# Fitting a nanobody to a cyclophyllidean FABP domain

A binder at this site faced a mixed chemical problem. The target, a FABP domain-containing protein from Cyclophyllidea, presented greasy helical side chains beside strands and loops rich in polar groups. Covering the former without stranding the hydrogen-bonding groups of the latter was the task for a 120-residue nanobody (VHH). All structures and binding changes described here were computed, not observed.

Target sequence: MEKFLGIWKVESNEDFHKFLNHFGVPSPLARLVASFGSTTEFSRIDENTYEIAISSVKGKTQAAFKLGEEFNEKCSGDTLLKSKITIDNGVMKHFQYGGNDDITTTRTINGELMTVIYNVGDLTCSRIYKRCTK

Starting nanobody: QVQLQESGGGLVQAGGSLRLSCAASGSNFSSYDFGWYRQAPGKQRELVAAIFSTGRAGYANSVKGRFTISRDNAANTVYLQMNSLKPEDTAVYYCNVLNFSLNTRYNNYWGQGTQVTVSS

Predicted starting complex, target first:
Amino acid sequence: MEKFLGIWKVESNEDFHKFLNHFGVPSPLARLVASFGSTTEFSRIDENTYEIAISSVKGKTQAAFKLGEEFNEKCSGDTLLKSKITIDNGVMKHFQYGGNDDITTTRTINGELMTVIYNVGDLTCSRIYKRCTK
Amino acid sequence: QVQLQESGGGLVQAGGSLRLSCAASGSNFSSYDFGWYRQAPGKQRELVAAIFSTGRAGYANSVKGRFTISRDNAANTVYLQMNSLKPEDTAVYYCNVLNFSLNTRYNNYWGQGTQVTVSS
Repeated sequence: MEKFLGIWKVESNEDFHKFLNHFGVPSPLARLVASFGSTTEFSRIDENTYEIAISSVKGKTQAAFKLGEEFNEKCSGDTLLKSKITIDNGVMKHFQYGGNDDITTTRTINGELMTVIYNVGDLTCSRIYKRCTK
Repeated sequence: QVQLQESGGGLVQAGGSLRLSCAASGSNFSSYDFGWYRQAPGKQRELVAAIFSTGRAGYANSVKGRFTISRDNAANTVYLQMNSLKPEDTAVYYCNVLNFSLNTRYNNYWGQGTQVTVSS
């Protein structure tokens, strides 16, 4: 978990608009949404409890979690998903259940870059985040 | 259930301005995202502008710098200020509720449209 702590800003994406297309968002809107920045922050609340905070064009969400334990994760509006975050061999997997489709997000770090891979059904797309000092 | 009513269209000369309004009914206006689309005769409907519940806005390249989308949550109304109008802007303009998330299917709610005609 220690390598993931801090603030990460999206630097580039590969086909992230297709992820939105999967959920029925038309391509012009999906491309517009994908053009906005996003920030992910991981922080430690206590010895075994962490927080994920995501800022995007849709606003900010945050949730507390323990590795390997299910937690409620708020999405846009008042919808709550069942989520789980695990780390195995430096690879973070973030599972989200209870929506129309299950989503698996994989995060890996190489230096100051974090590769984020989204999987839903047969679709795979990615974003690259860069560590932000502030 | 959201119902949308567009207004403010009309005939205007090139270089002129119009302000379109979209009155929304139903609950949760402040939590919705809204878009303006347009459709010219014989063409596909295209995104013109979007405004998110956060107040952030985005525009199609063809209208950047000329059009401004805004919202008034107290009045349950979305606006499109159109300046420096061109004949190419002639279309029926539609307001649309954009309700999507990474875990929810996208749902579209459309108004009836308002005609904008820009004469040369």

Numbering runs sequentially along each chain rather than by an antibody scheme. Every mutation was in the binder, and each candidate was built on and compared with the best design so far, called the incumbent.

## 1. R56→G + N103→G

In CDR2, R56 lay against target F36 and V57. In CDR3, N103 touched target C75 and L81 and shared a backbone hydrogen bond with target N100. Against the target, the double glycine variant was predicted to perform far worse than the incumbent, the starting design.

No reliable binding arrangement emerged. Removing two side chains and loosening two loops may have been too much at once, but neither mutation could be blamed individually.

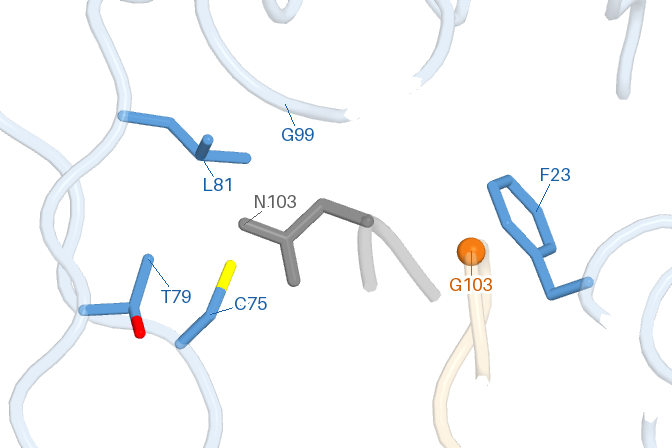
N103→G, overlaid on the earlier design's pose, with the old side chain gray, the new residue orange and target F23, C75, T79, L81 and G99 blue. These views use one predicted model apiece and draw its polar contacts as dashes; the text follows the consensus of the predictions, so the two can differ.

## 2. F52→Q

The ring of F52, in CDR2, rested on target V33, F36 and V57. With glutamine there, the nanobody was likely a far poorer binder than the incumbent.

Its position on the target became uncertain. A flexible, polar amide was probably a poor substitute for a flat ring among three side chains that offered no hydrogen bonds.

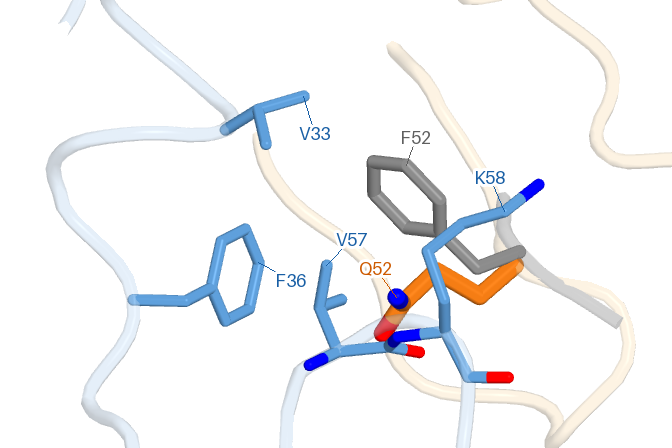
F52→Q, overlaid on the earlier design's pose, with target V33, F36, V57 and K58.

## 3. F100→V

F100 in CDR3 contacted target V25, V33 and K58, while its backbone hydrogen-bonded to target S76. Given F100→V, the variant was expected to roughly equal the incumbent in binding.

Valine touched target L29 instead, its backbone bonded to target K58, and the binder's framework residue L47 also reached L29. These replacements may have offset the loss of the ring. The incumbent kept F100.

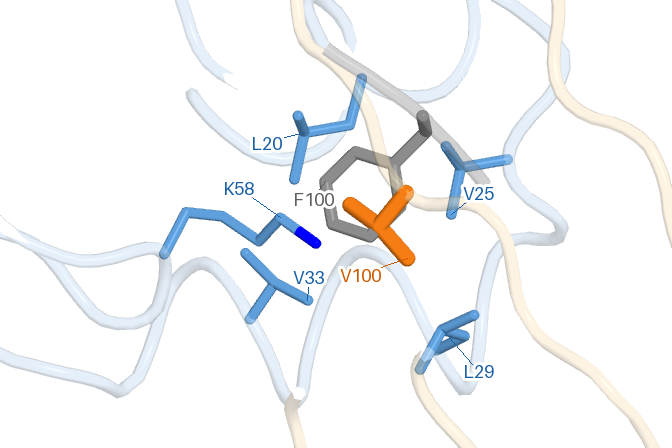
F100→V with target L20, V25, L29, V33 and K58.

## 4. L102→H + Y106→F

Both positions were in CDR3. L102 touched target F19 and L20, while Y106 covered target G24, V25, P26 and L29 and made a backbone hydrogen bond with target F23. The predicted interface for this pair was better than the incumbent's, and both mutations were carried forward.

H102 lay against target C75 and Q96, hydrogen-bonding to Q96 and, through its backbone, to target S76. F106 kept the tyrosine's contacts. Binder L47 picked up target L29, and binder N103 gained a bond to the backbone of target D101. Histidine's ability to both pack and hydrogen-bond offered a plausible explanation, although neither mutation was tested alone.

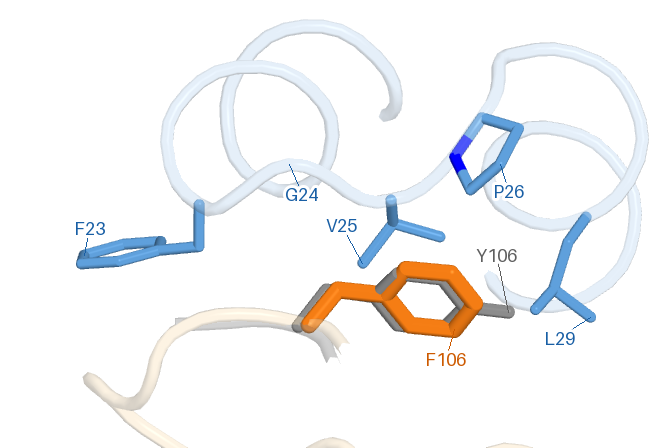
Y106→F with target F23, G24, V25, P26 and L29.

## 5. H102→R + N103→S

H102 engaged target C75, S76 and Q96. N103 now touched target F23, G99 and I103 and bonded to the backbone of target N100 and D101. The doubly mutated form was predicted to grip the target far less tightly, and was dropped.

The nanobody shifted, leaving R102 against target F23 and S103 bonded to target T79. Binder F100 lost its contact with target V25 and its bond to K58, and binder F106 lost its backbone bond to target F23. The pair seemed to disrupt the seating of CDR3 well beyond the mutated positions.

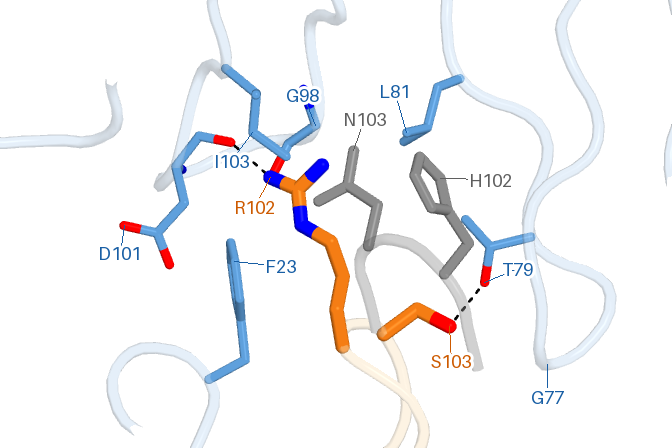
H102→R + N103→S, with the old binder overlaid on the new pose, beside target F23, G77, T79, L81, G98, D101 and I103.

## 6. D33→Y + F100→Y

D33 in CDR1 formed a salt bridge with target K58, and F100 touched that same lysine along with target V25 and V33. The complex bearing both tyrosines was likely looser than the incumbent's, which stayed in place.

Y33 found no lasting partner, and Y100 moved to target S76 and G77. In the shifted pose, binder F52 and L98 gained hydrophobic contacts, but H102 lost target C75 and its bond to Q96. Giving up the charge pair was a plausible cost, though inseparable from the added hydroxyl at position 100.

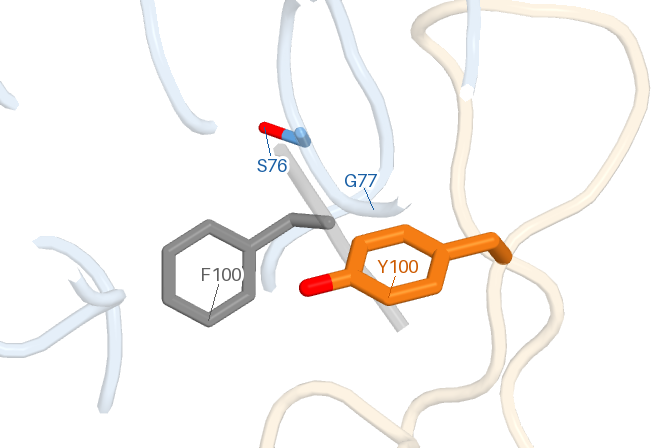
F100→Y, with the old binder overlaid on the new pose, beside target S76 and G77.

## 7. T104→R

T104 in CDR3 only grazed target F23, T79 and N100. The arginine variant was predicted to perform worse than the incumbent and was set aside.

R104 both touched and hydrogen-bonded to target T79, so the contacts did not explain the decline. Confining a long, charged side chain may have cost more than the new bond returned.

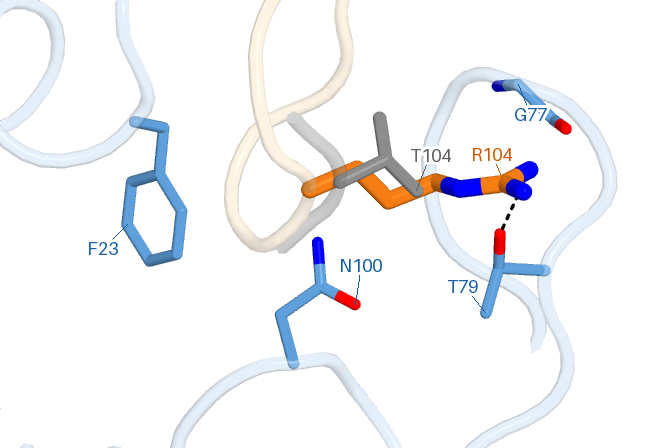
T104→R with target F23, G77, T79 and N100.

## 8. R56→P + Y59→H

In CDR2, R56 lay on target F36 and V57, while Y59 brushed target L32. This pair likely made a far poorer binder than the incumbent.

P56 still reached F36 and V57, but H59 had no persistent contact. Three other contacts disappeared: binder T54 with target K58, binder N103 with target F23, and binder F106 with target L29. Proline's restricted backbone may have distorted the loop, although the histidine could also have contributed.

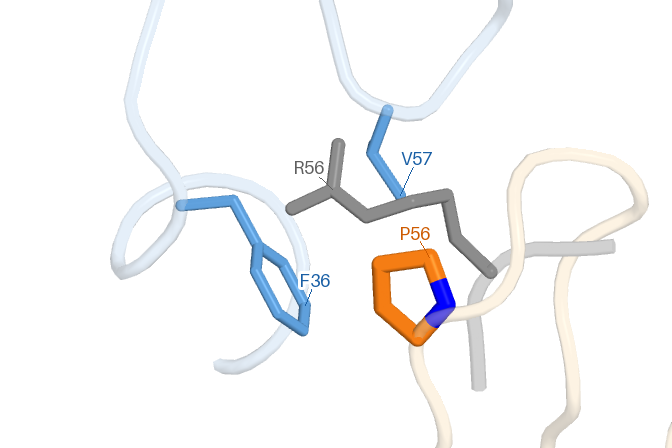
R56→P with target F36 and V57.

## 9. F52→M + F106→V

F52 covered target V33, F36 and V57, and F106 covered the target stretch from G24 to P26, plus L29. Given both mutations, the variant was expected to fall far short of the incumbent.

It had no dependable pose. Both replacements were hydrophobic, which suggested that greasiness could not stand in for ring size and shape at one or both positions.

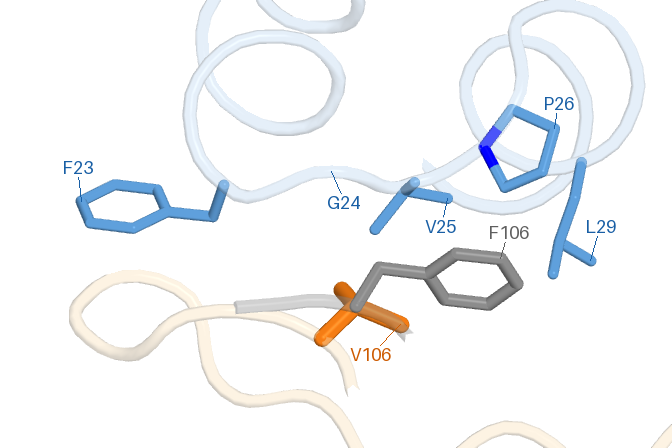
F106→V with target F23, G24, V25, P26 and L29.

## 10. L98→F

L98 in CDR3 leaned on the target's helical L29. The interface with phenylalanine was predicted to be better than the incumbent's, so F98 joined H102 and F106.

The partner remained target L29. The broader ring probably covered that leucine more fully, improving an existing contact without needing a new one.

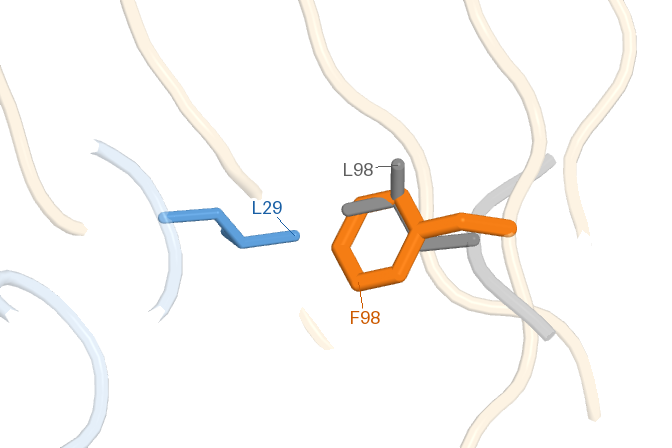
L98→F with target L29.

## 11. S101→L

S101 in CDR3 touched target S76 and hydrogen-bonded to its backbone. The leucine form was predicted to grip the target about as tightly as the incumbent.

L101 gave up the bond and lay against target S76 and G77. Extra packing apparently balanced the lost polar interaction, and serine was retained.

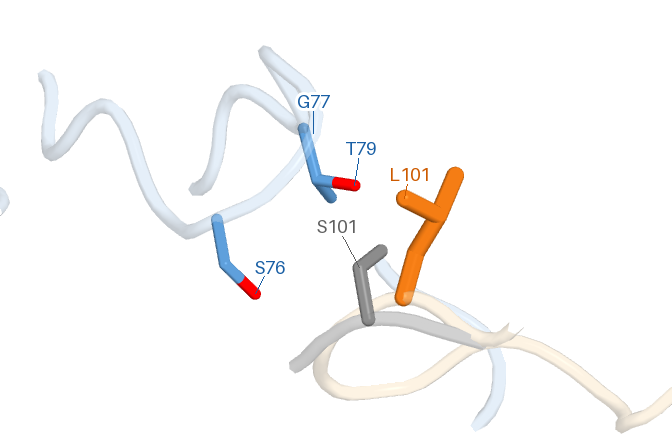
S101→L with target S76, G77 and T79.

## 12. F100→G

F100 contacted target V25, V33 and K58, with a backbone bond to K58. The complex with glycine here was likely looser than the incumbent's, and the mutation was discarded.

G100 held no consistent contact, and nearby H102 lost its hold on target C75 and Q96. Since valine had been tolerated in an earlier background, the position seemed to need some hydrophobic bulk, perhaps to steady the loop, but not necessarily a ring.

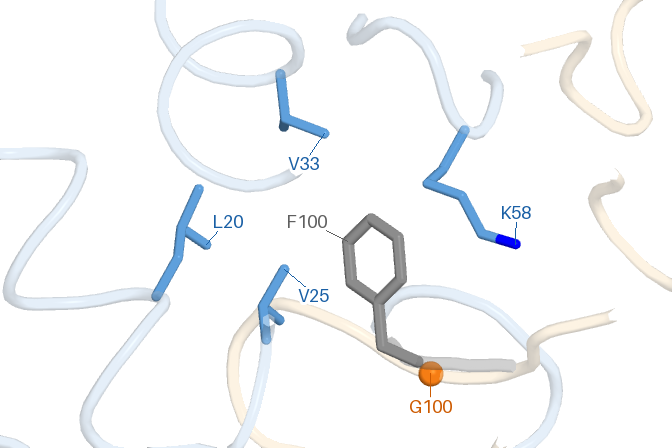
F100→G with target L20, V25, V33 and K58.

## 13. T104→L

T104 sat at the fringe of target F23, T79 and N100. The leucine variant was predicted to perform on par with the incumbent, which kept its threonine.

L104 merely skimmed target F23 and N100. Binder H102 lost its packing against target Q96, and binder N103 lost target F23 and a backbone bond to N100, without evident penalty. This position apparently accepted a neutral side chain more readily than arginine.

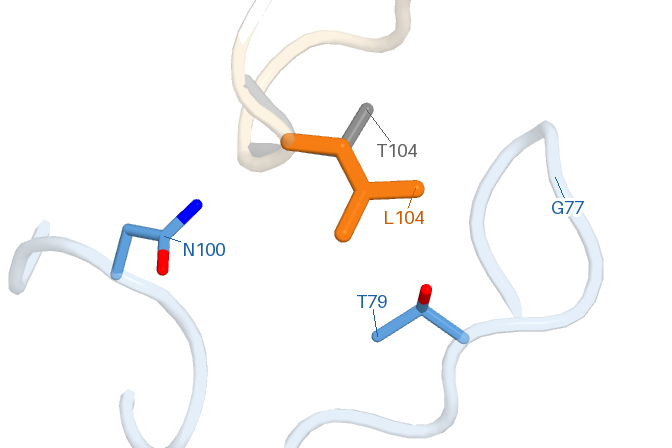
T104→L with target G77, T79 and N100.

## 14. F52→L + T54→D

F52 rested on target V33, F36 and V57. Its CDR2 neighbor T54 touched target K58 and hydrogen-bonded to the backbone of V57. With both changed, the nanobody was likely a far poorer binder than the incumbent.

L52 kept F36 and V57 but no longer reached V33. D54 lost the hydrogen bond, hardly met target S56 and V57, and formed no salt bridge with K58. Binder R105 gained a bond to the backbone of target H22 and a salt bridge with target D101, but these apparently could not make up for the weakened CDR2 contacts.

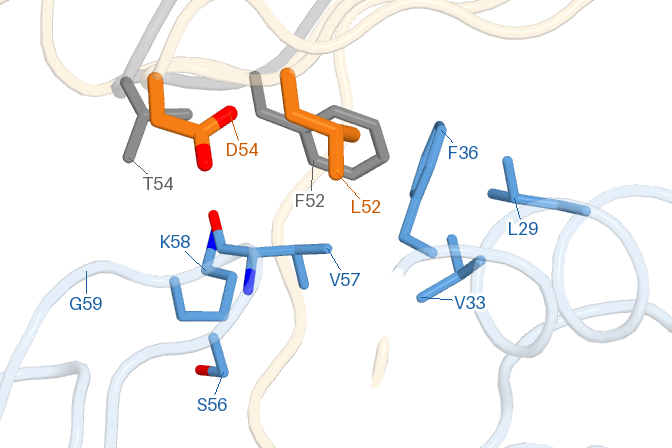
F52→L + T54→D with target L29, V33, F36, S56, V57, K58 and G59.

## 15. N103→G

N103 touched target F23, G99 and I103 and bonded to the backbone of target N100 and D101. Given glycine, the variant was expected to surpass the incumbent, and it took over that role.

G103 kept only the backbone bond with target N100. Binder S101 now bonded to the backbone of target G77, H102 paired backbone to backbone with target S76, and D33 packed against target K58, while F100 and H102 shed some contacts. Glycine's flexibility may have let the loop settle more comfortably. The result also pointed toward R56→G as the liability in candidate 1, although the backgrounds differed.

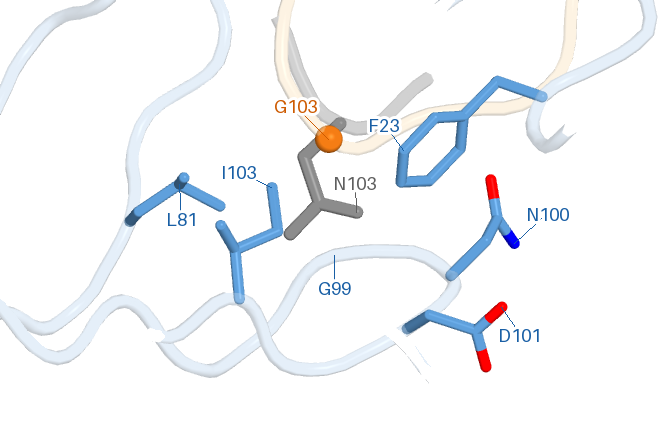
N103→G with target F23, L81, G99, N100, D101 and I103.

## 16. F52→H + T54→W

F52 sat against target V33, F36 and V57, while T54 held the backbone of V57 and touched K58. The predicted interface for this pair was far worse than the incumbent's.

No trustworthy pose was found. Histidine brought polarity to a greasy patch, and tryptophan replaced a small hydrogen-bonding residue with a bulky one. Either could have been responsible.

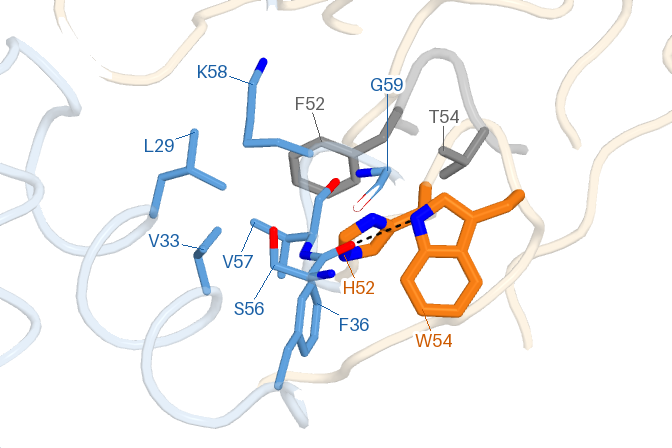
F52→H + T54→W with target L29, V33, F36, S56, V57, K58 and G59.

## 17. F52→R

This mutation alone replaced the ring lying on target V33, F36 and V57. The arginine form was predicted to grip the target far less tightly than the incumbent.

Again the binding arrangement was unresolved. As with glutamine, a polar group probably suited this patch badly, and a positive charge near target K58 may have added to the mismatch.

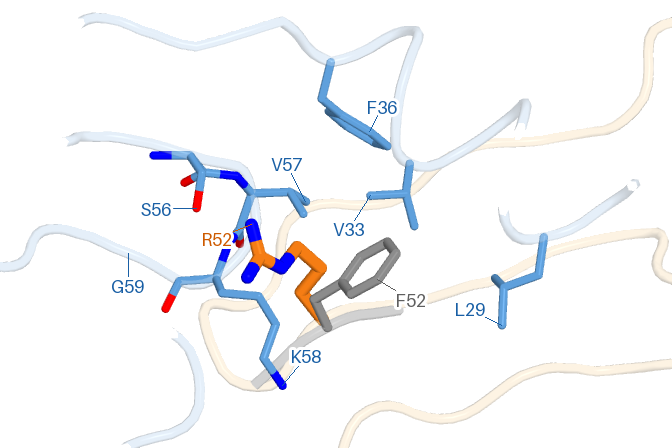
F52→R, overlaid on the earlier design's pose, with target L29, V33, F36, S56, V57, K58 and G59.

## The resulting design

The best design overall was candidate 15, carrying L98→F + L102→H + N103→G + Y106→F, all in CDR3. It was predicted to bind far better than the starting nanobody, with a confidently modelled interface.

Final nanobody: QVQLQESGGGLVQAGGSLRLSCAASGSNFSSYDFGWYRQAPGKQRELVAAIFSTGRAGYANSVKGRFTISRDNAANTVYLQMNSLKPEDTAVYYCNVFNFSHGTRFNNYWGQGTQVTVSS

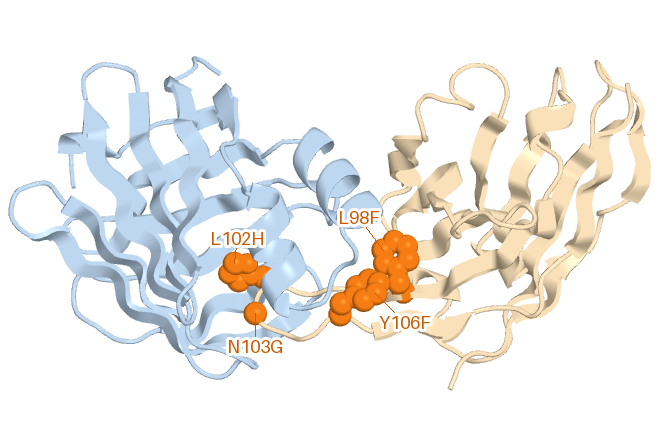
The whole final complex, with the target pale blue, the binder pale orange and the side chains that differ from the start as orange spheres.

## What this target wants from a binder

The predictions favored broad hydrophobic side chains over the target's helices. Binder F52 on target V33, F36 and V57 appeared especially important, since every candidate that replaced it fared far worse, including two single mutations. Phenylalanine was preferred to leucine at binder position 98, against target L29. An aromatic ring at 106 suited target G24 to P26, and at 100 either phenylalanine or valine served. Framework L47 covered target P28 and L32.

Along the strands and loops, the favored design relied on hydrogen bonds and a flexible backbone: binder H102 against target S76, T79 and Q96, and G103 paired with target N100. It also retained binder D33, T54 and R56 around target V57 and K58, though these were only ever changed alongside other mutations. Binder positions 101 and 104 tolerated leucine without gain.

The predictions argued against polar or charged residues at binder position 52, glycine at 100 and arginine at 104, and against trading established CDR2 contacts for new ones elsewhere.